The target was a bacterial DUF4258 domain-containing protein.

Target sequence: MYMNKFIWTNHALKRLKDRKIAESFANNTLESPDERFENTDGTIKLKKKLENQTATAIIKNNDKEESVVLSFWLDPPNPGTRDFKDKQRYKEMKKSSLLRKFWLTFLNQIGL

Starting minibinder: SPEGETPEEREERRARDKFLVRYFENAAEAGDLDALRLFLKYIKKEFPGAPELVKLAEEVLKELNKEIKELEAEQ

In silico complex, binder last:
């Protein structure tokens, strides 16, 4: 409905390049997100389902009606990227109860 | 809550915890091993009074360091 301009941080642009994602593709994907999750701290998670992938962005709106893109990734990642290898290794780690036990212990520690 | 914590200190702690939850959840969703490693190092350093948590962070970090090293060797 309303569209802010997307402004990319230098870090986010570098990650986009490493992920083999054209900035124009990413901007077009974000212009019509399927889902929007707003946090109270002003950060927003946008998701769009593509044919074979889901795009996710973390943005923060500023006072100039600009959406600063803090992160953007694809799931599954594009083949031949570090993200593709990282995701495969993360999936193997996720099968282990160790990461889950750590996370539940952390949540308990902070009272959640 | 820590004993003797001021209202300002409580708010800072809640903000930190909220940031840490979001940071981890985003890193995990992305499968970002470098981000996860930094998170675990932070937990080890900043939660010394939680030995079970620190031990688990060390074990997960050990696994992540092996995976990152193997990934870089494939380059």
């Amino acid at each position: 409905m309303y569209m802010n301009k997307f402004i990319w941080t230098n870090h986010a642009l570098k990650r986009l390049k490493d992920r083999k994602i054209a900035e124009s593709f990413a901007n077009n994907t974000l212009e019509s997100p399927d889902e929007r999750f707003e946090n109270t701290d002003g950060t927003i998670k946008l998701k769009k389902k593509l044919e074979n992938q889901t795009a996710t962005a973390i943005i923060k709106n500023n006072d100039k009606e600009e959406s600063v893109v803090l992160s953007f990734w694809l799931d599954p990642p594009n083949p031949g990227t570090r993200d593709f290898k990282d995701k495969q290794r993360y999936k193997e780690m996720k099968k282990s109860s160790l990461l889950r036990k750590f996370w539940l212990t952390f949540l308990n520690q902070i009272g959640l | 809550s820590p004993e003797g914590e001021t209202p300002e200190e409580r708010e800072e702690r809640r903000a930190r915890d909220k940031f840490l939850v979001r940071y981890f959840e985003n890193a995990a969703e992305a499968g970002d091993l470098d981000a996860l490693r930094l998170f675990l190092k932070y937990i080890k350093k900043e939660f010394p009074g939680a030995p079970e948590l620190v031990k688990l962070a060390e074990e997960v970090l050990k696994e992540l360091n092996k995976e990152i090293k193997e990934l870089e060797a494939e380059q």

All structures and binding effects here are model predictions, and experiments might show otherwise.

Round 1 introduced I43F and A57V, a pair inferior to the starting design by the score. Both new side chains still touched the target's F102, and F43 also kept its contact with F106. However, the binder's L20 and F39 lost F106, suggesting that the added bulk displaced neighbors around this aromatic patch. The start remained the running best.

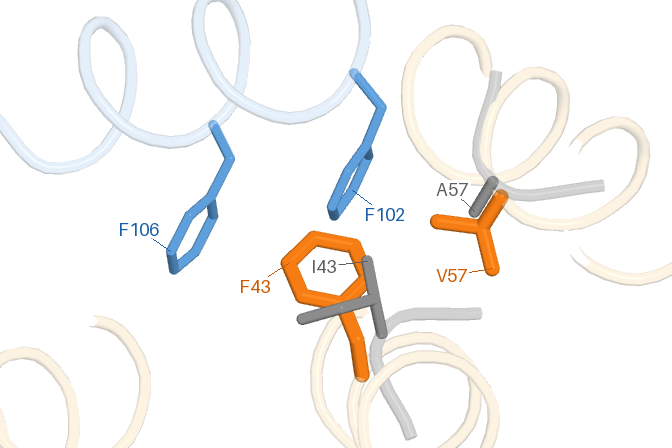
I43F and A57V beside target F102 and F106, with old side chains gray, new ones orange and target residues blue. Only one of the repeated predictions is pictured each time, with dashes for its possible hydrogen bonds; only those that persist from model to model count as bonds in the text.

In round 2, A28L and G31F left the score about level and were not kept. L28 settled against the target's Y90, while F31, in a loop, reached target D75, P77, K87 and Y90. Those gains may have been offset as binder L36 left Y90 and binder E29 lost its backbone hydrogen bond to K87.

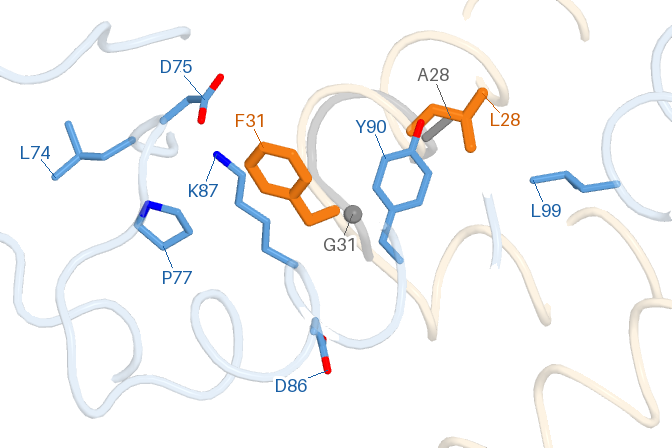
G31F and A28L near target D75, P77, K87 and Y90.

Round 3 combined V21I with L53R and was far inferior by the score. The variant could not be placed reliably on the target. V21 had rested on target W103, and L53 had nestled among F102, T105, F106 and Q109. A long, charged arginine in that largely nonpolar site was the likelier cause, though it was not tested alone.

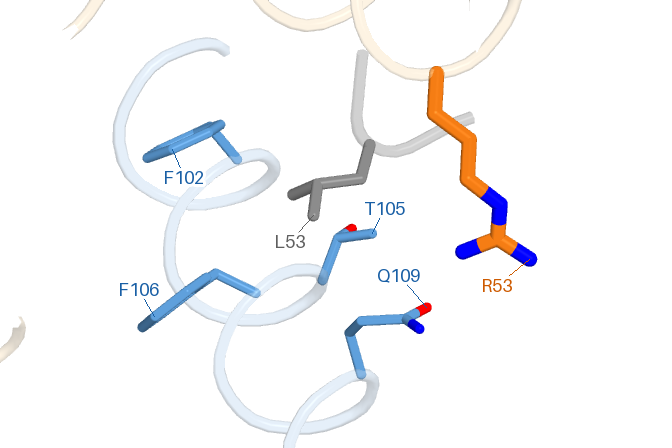
L53R laid onto the earlier design's pose, with target F102, T105, F106 and Q109.

D17E and L64V, in round 4, made little difference to predicted affinity and were set aside. The longer acid still lay against the target's I110, and the smaller valine still reached its M93. Both positions seemed to tolerate a change of size that preserved their chemistry.

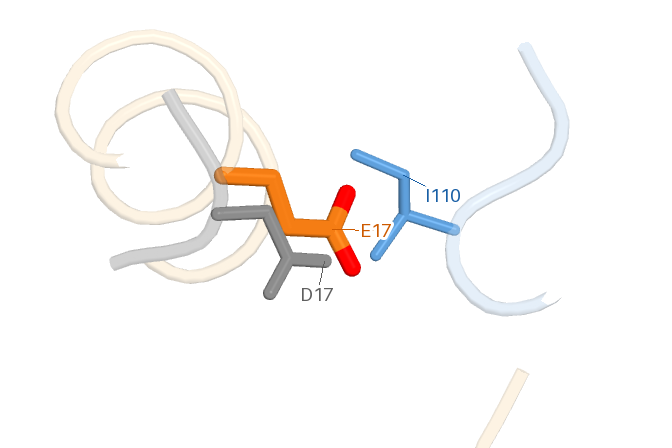
D17E beside target I110.

Round 5 tried A30E and E58D, with essentially no change in score, so neither was retained. E30 kept alanine's contact with target W73 and formed salt bridges to R15 and R19, but also approached the target's D83, where repulsion may have cancelled the benefit. Binder position 58 had no lasting contact in either form.

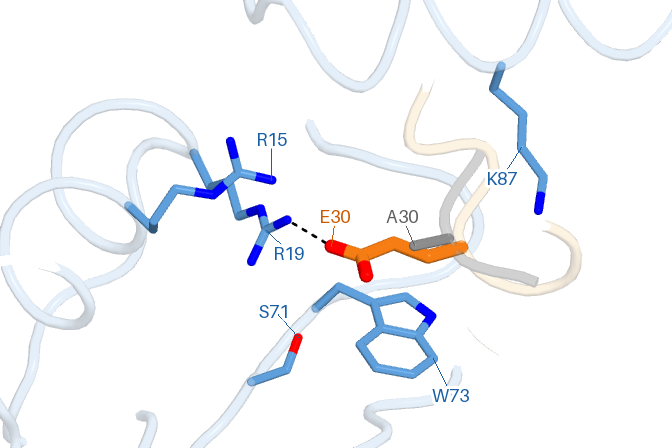
A30E with target R15, R19 and W73.

With D32N and E72W, round 6 scored about the same as the start, which stayed in place. Neutral N32 gave up the salt bridge to target R15, and W72 found no partner where glutamate had grazed R82. Binder F24 gained contact with target F102, perhaps compensating.

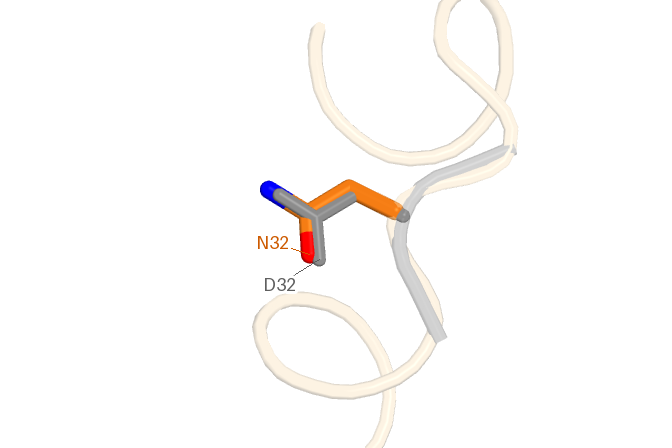
D32N, with the old binder laid onto the new pose and no target residue near enough to draw.

The mutations of round 7, R22Q and A28S, were expected to enhance affinity and gave a new running best. Q22, on the first helix, lost arginine's salt bridge to target D41 but lay against both N39 and D41. Where alanine had only brushed the target's Y90, S28 packed against it and formed a hydrogen bond. A small hydroxyl group plausibly suited this tyrosine, although the gain belonged to the pair.

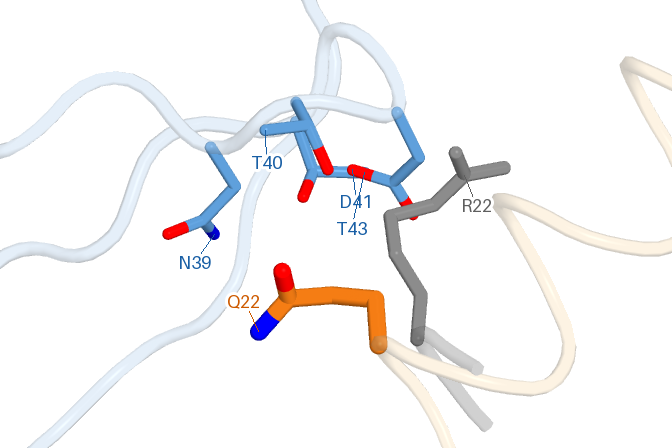
R22Q near target N39, T40, D41 and T43.

Round 8 brought F19Y and I43E, which were expected to reduce affinity sharply. No dependable binding arrangement emerged. F19 had scarcely reached target D41, whereas I43, on the second helix, had sat against F102 and F106. Burying a carboxylate against those rings would be costly, making I43E the stronger suspect.

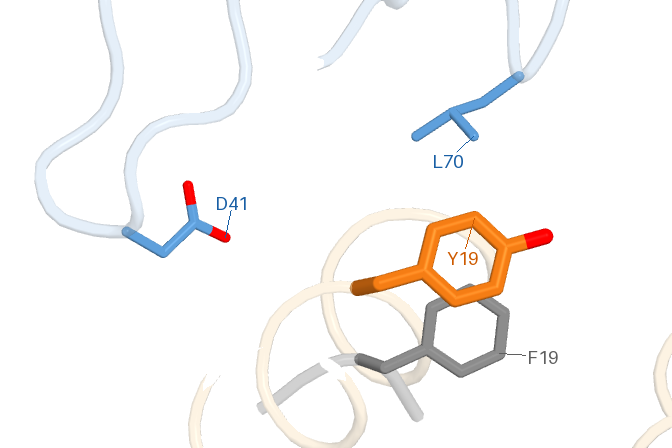
F19Y with target D41 and L70.

In round 9, D17N and D34K proved inferior by the score. N17 still touched the target's I110. D34, however, had formed salt bridges with target R15 and R82, and lysine replaced them with a like charge near R82. Nearby binder D32 also lost R15, consistent with this basic patch preferring acidic partners.

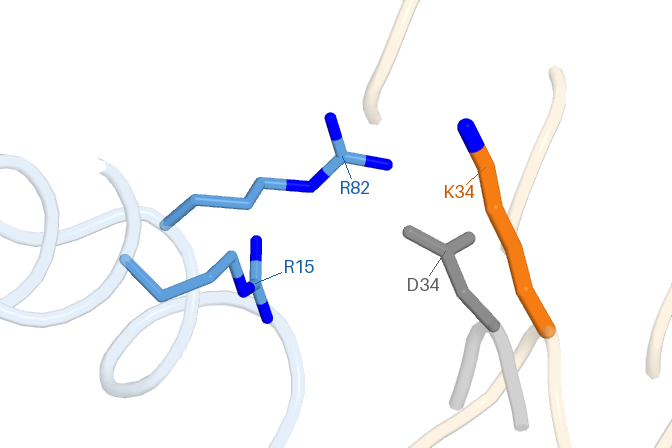
D34K with target R15 and R82.

A large reduction in affinity was expected from round 10's L53S and L64N. S53 made hydrogen bonds to target Q109 and the backbone of F106, but no longer covered F102 or T105. N64 stayed against target M93. The new polar bonds apparently could not repay the loss of nonpolar surface from the third helix.

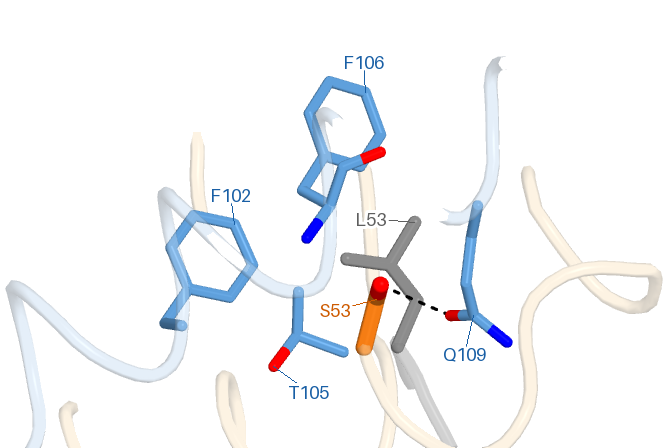
L53S among target F102, T105, F106 and Q109.

Round 11, with N26P and A30S, fell far below the running best by the score. The model found no convincing placement for it. N26 had lain against target I58, and A30 against W73. Proline lacks a backbone amide hydrogen and may have distorted the first helix where it met these strand residues.

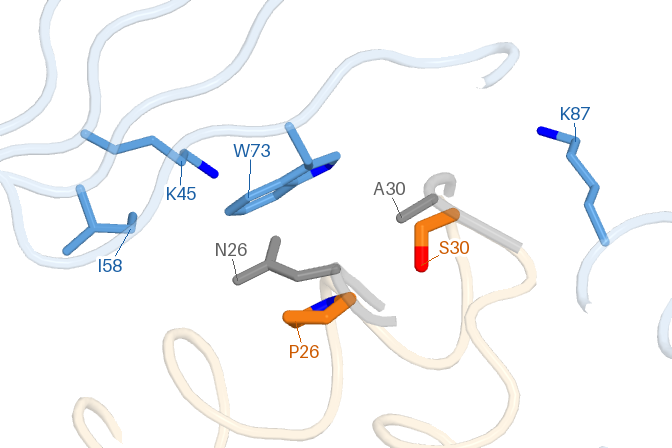
A30S and N26P near target K45, I58, W73 and K87.

F19Y returned in round 12 alongside N26F, and the pair was expected to reduce affinity. Neither ring held a steady contact, so position 26 lost target I58, while binder Q22 slipped away from N39. The site may have favored a compact side chain. Since this variant could still be placed, F19Y alone probably did not explain the collapse in round 8.

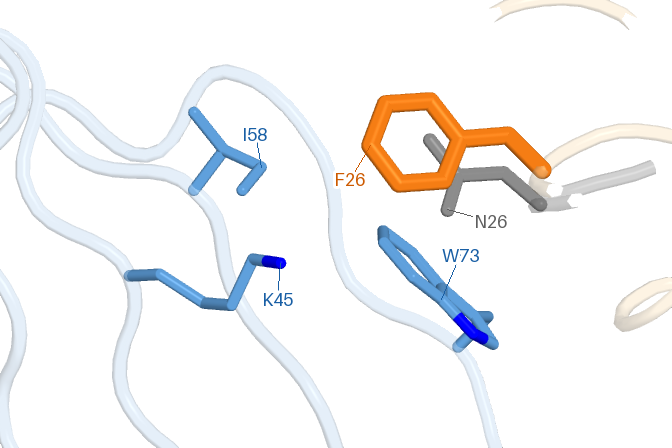
N26F near target K45, I58 and W73.

Round 13 paired K18A with L40F and was far superior by the score, becoming the running best. Position 18 only skimmed target T40 and D41 both before and after. L40 had touched the target's F102, and F40 spanned L99 as well. Fuller coverage of this hydrophobic surface was a plausible explanation, even though binder F24 lost L99 and binder F39 lost W103 and F106.

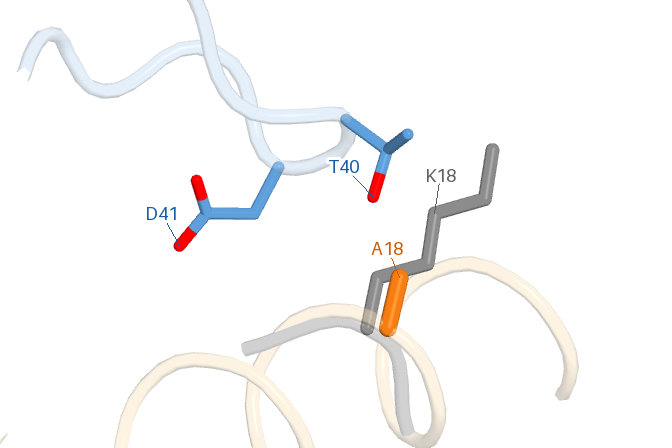
K18A near target T40 and D41.

F39L and E67R, in round 14, were expected to reduce affinity greatly. The smaller L39 no longer reached the target's F102. E67 had formed a salt bridge with target R89, which the like-charged arginine hardly approached. Both nonpolar packing and charge pairing had suffered, and either could have mattered.

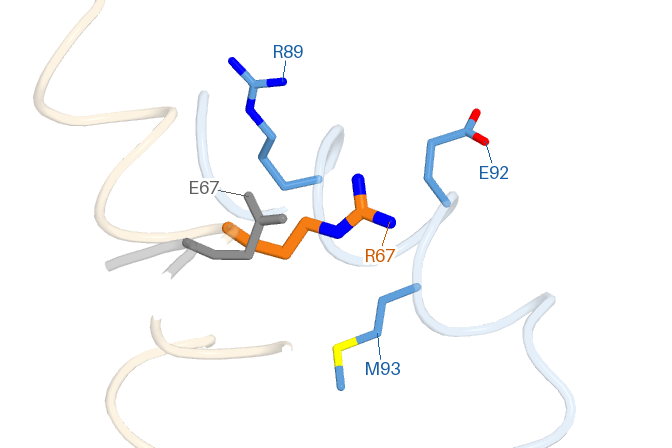
E67R with target R89, E92 and M93.

Round 15 repeated F39L with E70L and was also far inferior by the score. L39 again lost target F102, and L70 could not replace glutamate's salt bridge to R89. The shared mutation suggested a need for the ring at position 39, but both rounds had also removed an acid facing R89.

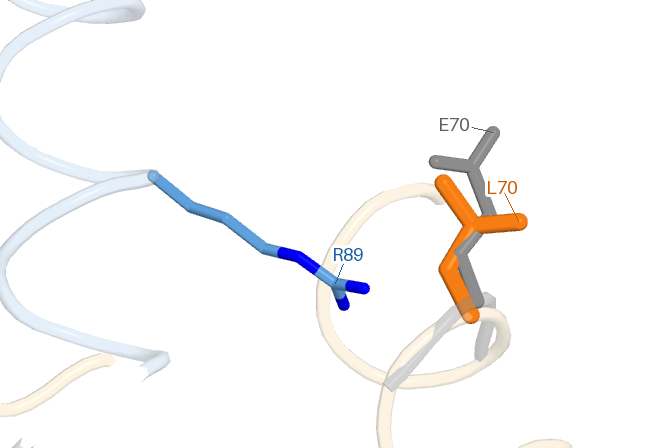
E70L beside target R89.

For round 16, E29D and E67N gave a design inferior by the score. D29 stayed against target W73 but lost the salt bridges to K45 and K47, presumably because it was too short. N67 exchanged the salt bridge to target R89 for a hydrogen bond. Even conservative mutations could undo charge pairs.

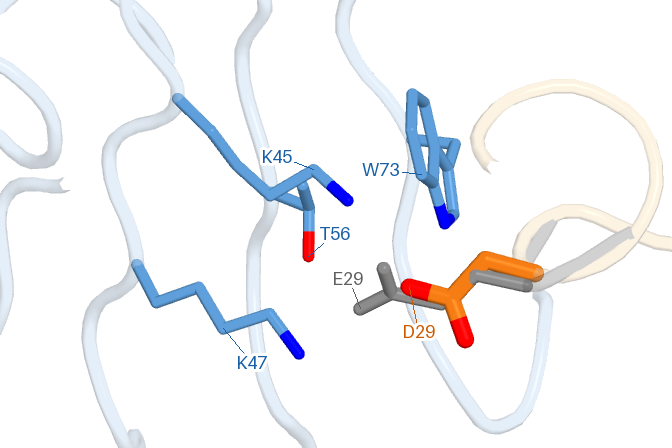
E29D with target K45, K47, T56 and W73.

Round 17 introduced E25L and E72D, which were expected to enhance affinity and joined the running best. Glutamate had made only glancing contact with target W103, whereas L25 offered the ring a nonpolar partner. D72 formed a salt bridge with target R82 as binder D34 relinquished its own, and binder V21 gained F106. Either mutation could have contributed.

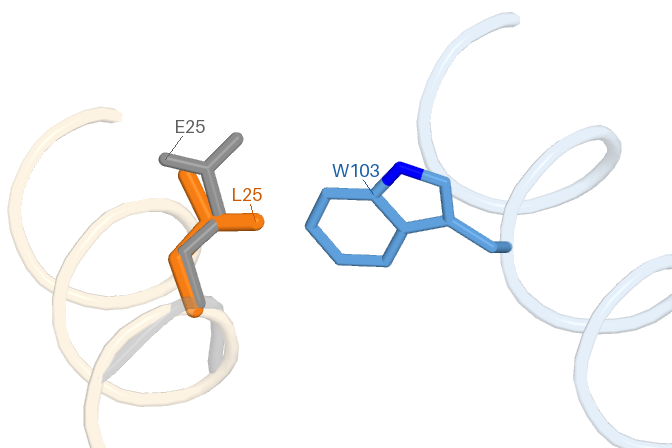
E25L beside target W103.

In round 18, L33I and I43K scored far below the running best. I33 retained leucine's contacts with target D86 and Y90, but K43 lost both F102 and F106. Together with the phenylalanine and glutamate variants, this suggested that position 43 needed a moderately sized, nonpolar side chain.

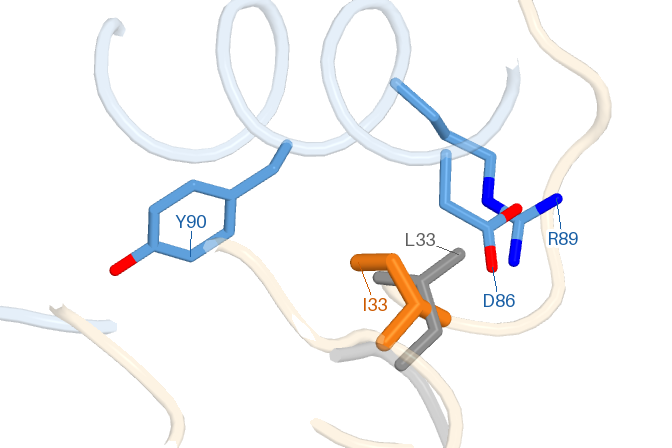
L33I near target D86, R89 and Y90.

Round 19 combined E29K and F40V, and affinity was expected to drop steeply. K29 kept the backbone hydrogen bond to target K87 but lost W73 and the salt bridges to K45 and K47. V40 touched target F102 without reaching L99. Charge reversal and reduced nonpolar coverage probably both played a part.

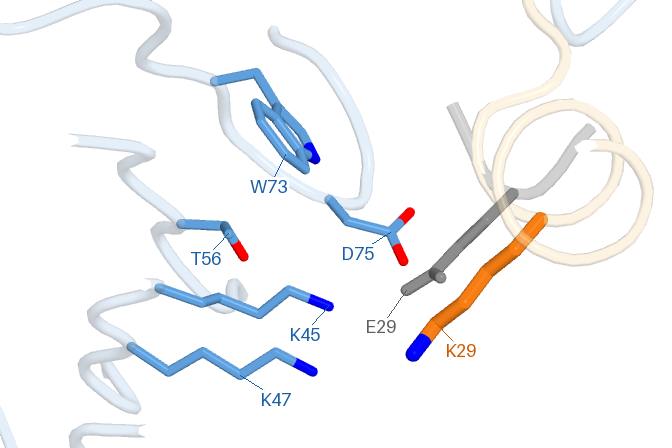
E29K with target K45, K47, W73 and D75.

The best design overall came from round 17 and carried K18A, R22Q, E25L, A28S, L40F and E72D. It was far superior to the start by the score, with a confidently modelled interface.

Final sequence: SPEGETPEEREERRARDAFLVQYFLNASEAGDLDALRLFFKYIKKEFPGAPELVKLAEEVLKELNKEIKELDAEQ

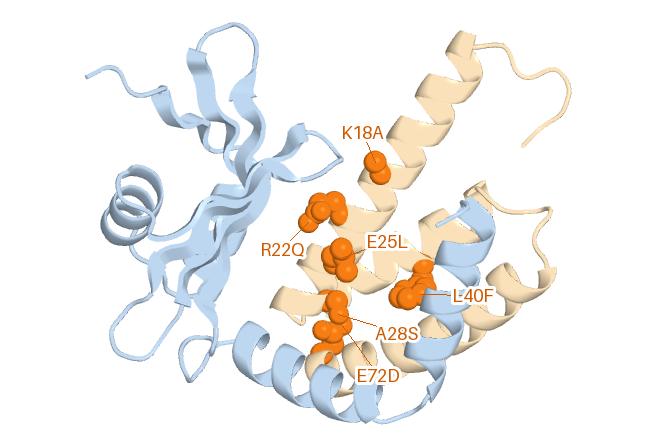
The final complex, with the target pale blue, the binder pale orange and side chains that differ from the start shown as orange spheres.

The predictions favored, above all, well-fitted nonpolar coverage of the target's L99, F102, W103 and F106. On the binder, this meant phenylalanine at 39 and 40, isoleucine at 43, leucine at 25 and 53, and support from L20, V21 and F24. Around that core they favored a small hydrogen-bonding residue at 28 for target Y90 and a compact asparagine at 26 beside K45 and I58. Acids suited the target's basic residues: a full-length glutamate at 29 for K45 and K47, glutamates at 67 and 70 for R89, and aspartates at 34 and 72 near R82.

Predicted affinity fell in designs with charged or polar residues at 43 or 53, extra bulk at 43 and 57, smaller side chains at 39 or 40, proline or a ring at 26, or positive charges facing the target's lysines and arginines. Because every mutation came with a partner, these preferences remained inferences from pairs.